# Side-chain swaps in a nanobody against a DUF1893 protein

The starting design is a nanobody modelled with all three CDR loops against a largely helical patch of its target, a DUF1893 domain-containing protein from Bacillota. All structures and effects on binding described here come from prediction, not from laboratory measurement.

Target: MESLMKILKEEHLSCIVSQNNHIYKEKADGIRPILTLLDKGVLKDAQIADKVIGKAAAMMLVFGGIKEVHAGVISEPALHFLQAHHILVHYELLVPNIINRKKDGICPMETCVLHIDDMELAYHKLVHLLAQMTK

Starting nanobody: QVQLVESGGGLVQAGGSLRLSCAASGFNSNIGIVYWYRQAPGKEREWVAAIFLYSGSTEYADSVKGRFTISRDNAKNTVYLQMNSLKPEDTAVYYCYVKLLRGYWGQGTQVTVSA

The predicted pose of the binder on its target:
Amino acid sequence: MESLMKILKEEHLSCIVSQNNHIYKEKADGIRPILTLLDKGVLKDAQIADKVIGKAAAMMLVFGGIKEVHAGVISEPALHFLQAHHILVHYELLVPNIINRKKDGICPMETCVLHIDDMELAYHKLVHLLAQMTK
Amino acid sequence: QVQLVESGGGLVQAGGSLRLSCAASGFNSNIGIVYWYRQAPGKEREWVAAIFLYSGSTEYADSVKGRFTISRDNAKNTVYLQMNSLKPEDTAVYYCYVKLLRGYWGQGTQVTVSA
């Protein structure tokens, strides 16, 4: 409940997931922690608290079967996607888009999925993009 | 720990059939793509078939279209390759491979088709 967002802030996490009373904590930025949890099936029927949620993360949360989302910052495309899939969403700040770390453009992961609604397609594109960026 | 275990290989006469199984565990079985590959002696590993686990969409190499069928049993977390009208050139070690954030290979199962 509220305790997930509190723990997130107190422990300086990027995300925290509660699934069937098991807690998963991540400090790494970006989409990789979400994809890791997705691959392991730990998003299914879970609650998540996350610092920053863009459309890419939102799509992967829905794809993983997330039940409830608590965001520090959420983008408009992310909020609309979650609401269209009937996910319970709470957020502290709504922004038009998630900006890259240099603050000179939209995050590459957001650009990747901007015009995609197919979650399976989005998954494969995000995995591919992430592999290219770590080379 | 993602694990893939192939089974169902063996010796069969040309024109016969076999069904290969790939039992999968340790990952979200509703996502990713499962592939069958094969490798004949002295040749490179080649793609045979694929199934997209979410949509159920399937794809096949031209050399096996109409003879092989990839399918999945969601209840058993198992992907199958039904091989009909087998030919000696189908002789190979058959591998399953799943692509998630990382890729994972099975150990392979031998299929031998005698003339």

Numbering runs sequentially along each chain, without an antibody numbering scheme. In CDR1, Asn28 hydrogen-bonds to the backbone of target Leu38 and Asp39, Ile31 lies against target Leu38, Asp39, Phe63 and Tyr123, and Ile33 rests on target His124. CDR2 gathers Phe52, Tyr54 and Ser55 around target Glu120. In CDR3, Leu100 and Leu101 meet target Asp39 and Leu35, respectively.

Each step alters the reference, the best design so far.

## Step 1: I31V + L101V + R102E

Problem: I31V shortens a CDR1 side chain, while L101V + R102E shortens one and reverses a charge in CDR3. How does the combination rank?

Solution: It ranks better and becomes the reference. Arg102 has no steady partner, whereas Glu102 forms a salt bridge with target Arg32. Val31 keeps target Leu38, Phe63 and Tyr123 but leaves Asp39, and Val101 lacks leucine's backbone hydrogen bond to target Tyr123. Pairing opposite charges plausibly helps, though no swap is isolated.

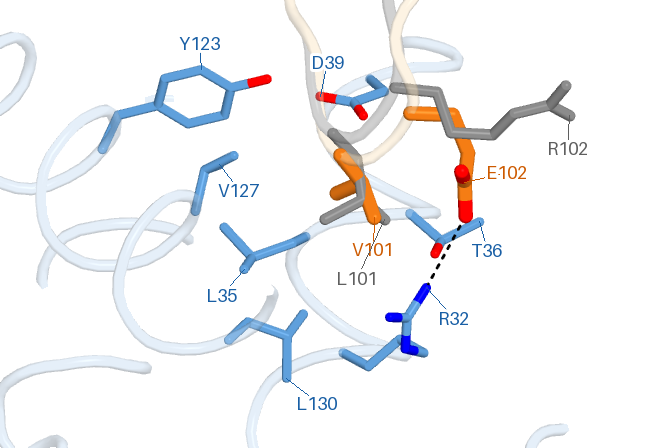
L101V + R102E near target Arg32, Leu35, Asp39 and Tyr123, with old side chains gray, new ones orange and target residues blue. The close-ups each come from a single predicted structure, whose polar contacts are dashed; the text goes by what most predictions agree on, which may be fewer bonds.

## Step 2: N28R + S55D + V101I

Problem: What follows when N28R and S55D add charges to CDR1 and CDR2, and V101I enlarges CDR3?

Solution: The trio comes out far behind in the prediction, with no reliable pose. Arginine may disrupt Asn28's bonding to the target backbone, and Asp55 may repel target Glu120, but their effects cannot be separated from that of Ile101.

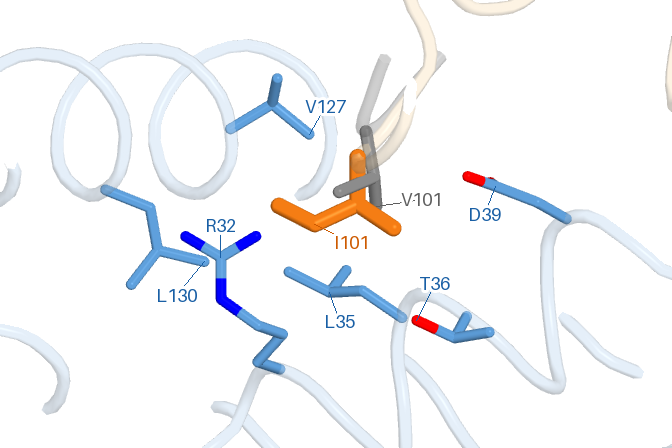
V101I near target Arg32, Leu35 and Asp39.

## Step 3: F52D + S55D + V101L

Problem: F52D + S55D makes CDR2 acidic, and V101L restores a CDR3 leucine. How does this fare?

Solution: The calculation strongly disfavors it and cannot place the binder with confidence. The Phe52 ring, which rests on target Glu120 and His124 in the reference, is gone. Repulsion between the new carboxylates and Glu120 is a likely, unproven cause.

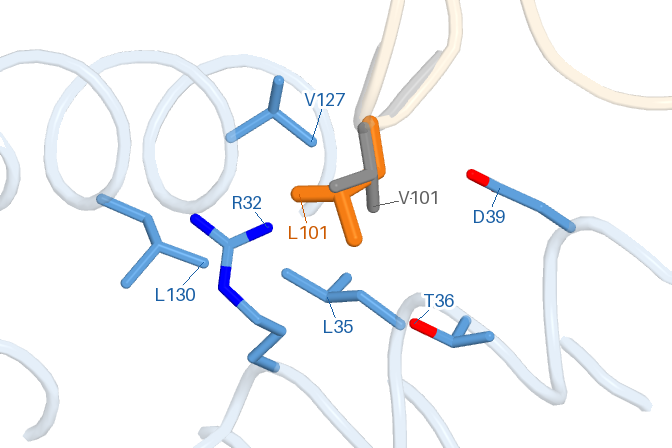
V101L beside target Leu35, Thr36 and Asp39.

## Step 4: S55G

Problem: What does removing this small CDR2 side chain do?

Solution: S55G is computed to be very unfavorable. Gly55 keeps the backbone hydrogen bond to target Glu120 but loses the one from serine's hydroxyl. That suggests the hydroxyl matters, although glycine may also loosen the loop.

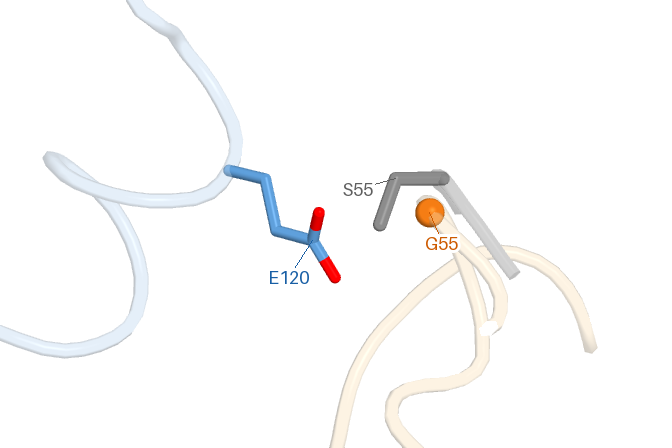
S55G beside target Glu120.

## Step 5: N28I

Problem: How does a hydrophobic residue compare with this CDR1 amide?

Solution: N28I ranks far worse. Asn28 bonds to the backbone of target Leu38 and Asp39 and nestles against Gly41, while Ile28 holds no lasting contact. Binder Val101 gains packing on target Asp39, evidently too little to compensate. The exposed target backbone seems to need a polar partner.

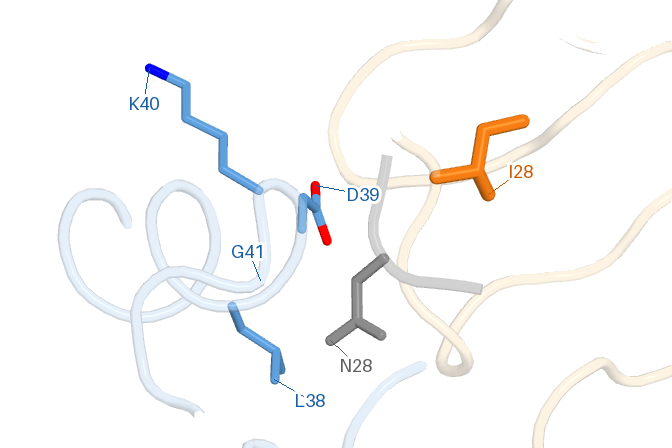
N28I near target Leu38, Asp39, Lys40 and Gly41.

## Step 6: I33R

Problem: What happens with a long, charged side chain at this CDR1 position?

Solution: I33R ranks about level, so the reference stays. Ile33 packs against target His124, which Arg33 only grazes. That packing apparently contributes little.

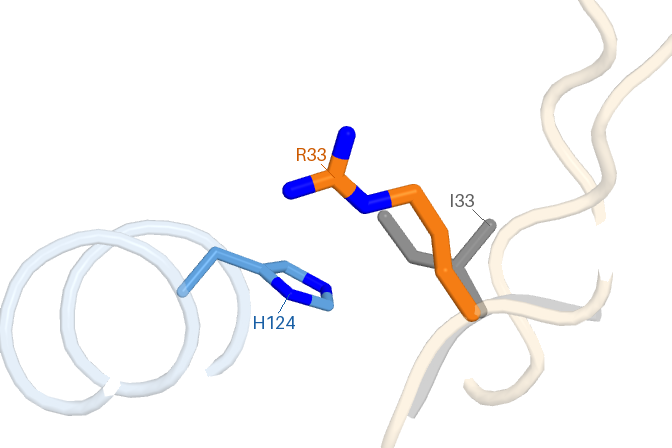
I33R beside target His124.

## Step 7: I33A

Problem: What happens with just a methyl group at the same position?

Solution: I33A comes out ahead in the prediction and is carried forward. Ala33 only brushes target His124, and binder Phe52 loses its packing on target Glu120. These contacts do not explain the gain, though a small residue might let the loops settle more easily.

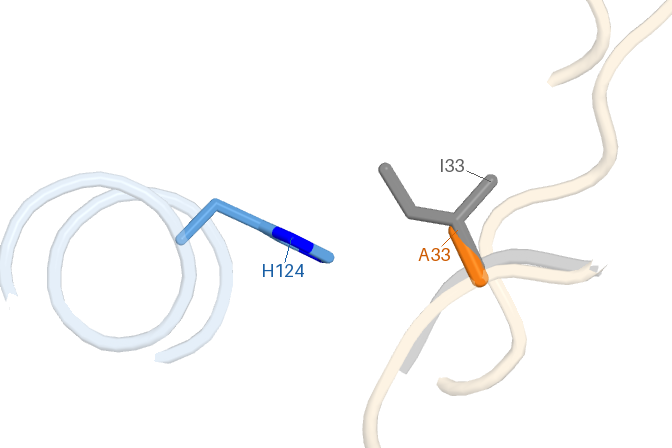
I33A beside target His124.

## Step 8: S57R

Problem: How does a positive charge farther along CDR2 rank?

Solution: The calculation is essentially neutral on S57R, and it is not kept. Neither serine nor arginine steadily touches the target, so the charge finds no partner even with target Glu120 nearby.

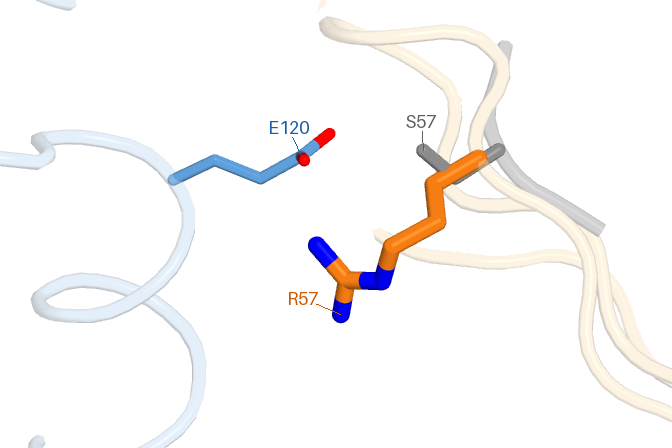
S57R with target Glu120.

## Step 9: L100R

Problem: What is the effect of trading this CDR3 leucine for arginine?

Solution: L100R is heavily disfavored by the calculation, and the pose becomes uncertain. Leu100 packs on target Asp39, so arginine might seem a natural partner. A salt bridge needs suitable geometry, however, and the longer, charged side chain may not fit here.

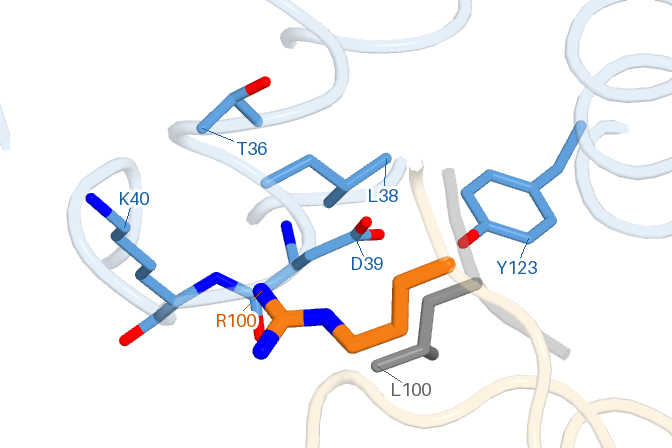
L100R overlaid on the reference's pose, near target Leu38, Asp39, Lys40 and Tyr123.

## Step 10: S29P

Problem: How does a proline in CDR1 fare?

Solution: S29P is computed to be favorable and joins the reference. Neither residue makes steady contact with the target, so the benefit is presumably indirect. Proline restricts the backbone and may hold neighboring Asn28 and Val31 in position.

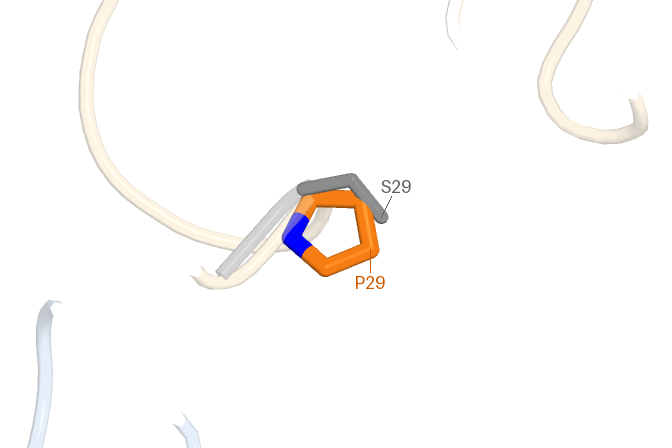
S29P, with no target residue close enough to be drawn.

## Step 11: V101L

Problem: What does returning this CDR3 position to leucine do on its own?

Solution: V101L ranks about the same, and valine stays. Either residue packs on target Leu35 and bonds through its backbone to Asp39. Leucine regains the backbone bond to Tyr123 without evident benefit. This suggests that the other swaps drive the outcomes of steps 1 and 3.

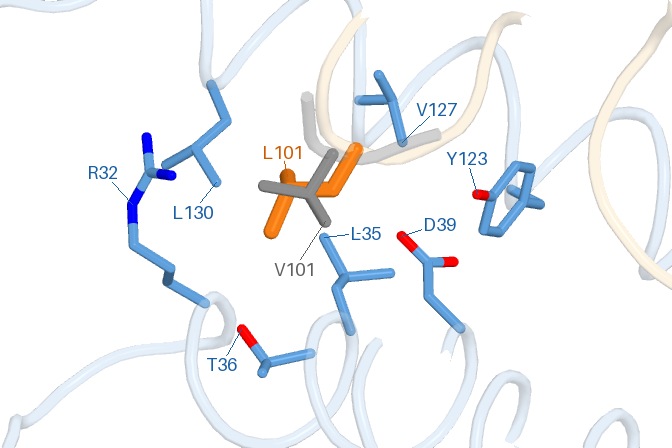
V101L near target Leu35, Asp39 and Tyr123.

## Step 12: G32W

Problem: How does the largest side chain compare with this CDR1 glycine?

Solution: G32W falls far behind in the prediction, with no dependable pose. Gly32 lightly touches target Glu120, Tyr123 and His124. Tryptophan probably lacks room there, or disturbs a loop shape that relies on glycine.

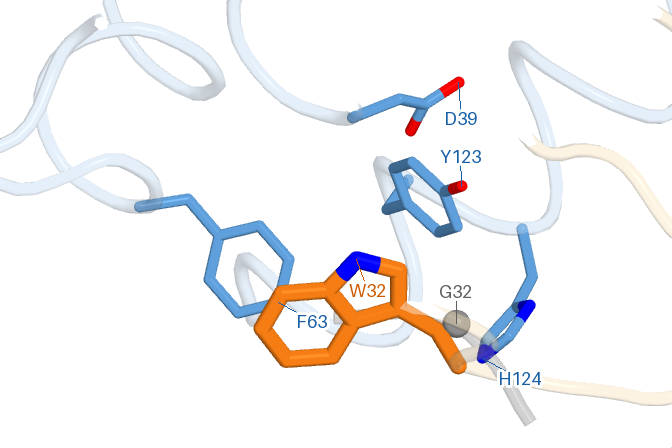
G32W near target Asp39, Phe63, Tyr123 and His124.

## Step 13: F27Y + N30T + V101M

Problem: F27Y + N30T modifies CDR1, and V101M lengthens a CDR3 side chain. How do they rank together?

Solution: They rank much worse. Binder positions 27 and 30 still only skim target Asp39 and Phe63, respectively. Met101 keeps valine's contacts and also reaches target Arg32, whose salt bridge with binder Glu102 disappears. Methionine may crowd out that pairing, but the CDR1 swaps could share the blame.

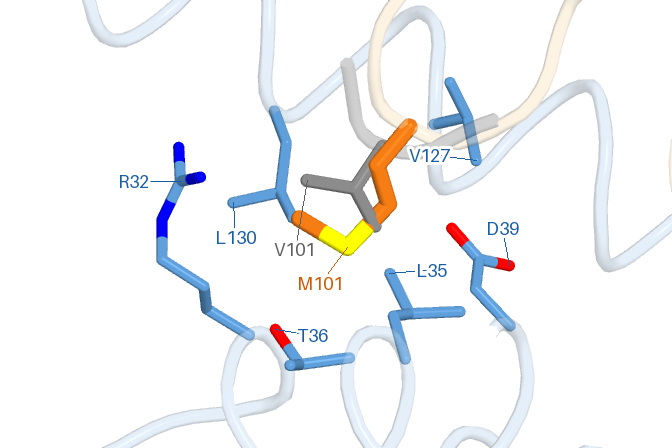
V101M near target Arg32, Leu35 and Asp39.

## Step 14: S55E

Problem: What does glutamate do in place of this CDR2 serine?

Solution: S55E is computed to be highly unfavorable. Serine's backbone and side-chain hydrogen bonds to target Glu120 vanish, and Glu55 finds no stable contact. Like charges probably repel, consistent with the S55D combinations.

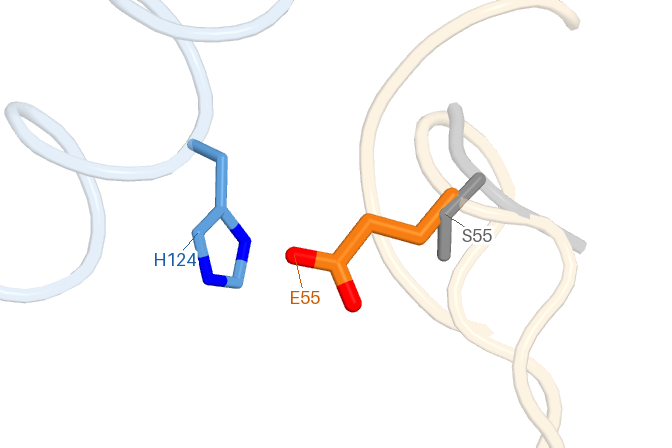
S55E with target His124, the reference overlaid on the variant's pose.

## Step 15: N28L + V31A + F52W

Problem: N28L + V31A makes CDR1 less polar at one site and smaller at another, while F52W enlarges a CDR2 ring. What results?

Solution: The set is strongly disfavored by the calculation. Trp52 adds target Glu120 and Leu121 to its His124 contact, but Ala31 loses target Leu38 and Leu28 has no steady partner. By analogy with N28I, losing asparagine could be enough, so tryptophan's own effect remains unknown.

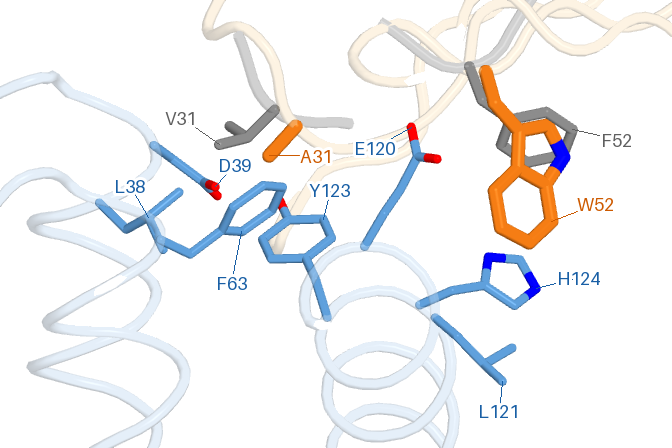
V31A + F52W near target Leu38, Phe63, Glu120, Leu121, Tyr123 and His124.

## The resulting design

The best design is the reference from step 10, carrying S29P + I31V + I33A + L101V + R102E. It ranks far better than the start, with a confidently predicted interface.

Final nanobody: QVQLVESGGGLVQAGGSLRLSCAASGFNPNVGAVYWYRQAPGKEREWVAAIFLYSGSTEYADSVKGRFTISRDNAKNTVYLQMNSLKPEDTAVYYCYVKLVEGYWGQGTQVTVSA

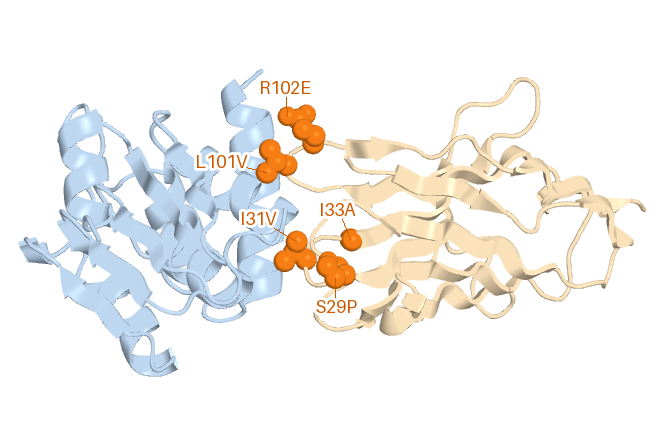
The whole final complex, with the target pale blue, the binder pale orange and side chains that differ from the start as orange spheres.

## What this target wants

The predictions favor small, well-placed polar groups: binder Asn28 against the backbone of target Leu38 and Asp39, and Ser55 against target Glu120. They also appear to favor an acid at binder position 102, facing target Arg32, though that swap is never tested alone.

Moderate hydrophobic side chains supply the packing: Val31 on target Leu38, Phe63 and Tyr123, Leu100 on target Asp39, and valine or leucine at 101 on target Leu35. Binder Phe52 covers target His124, and Tyr54, never varied, meets target Phe63 and Glu120. Within CDR1, the calculation prefers Pro29, Gly32 and Ala33, perhaps for loop shape and fit.

The predictions argue against hydrophobic replacements for Asn28, glycine or acids at binder position 55, tryptophan at 32 and arginine at 100.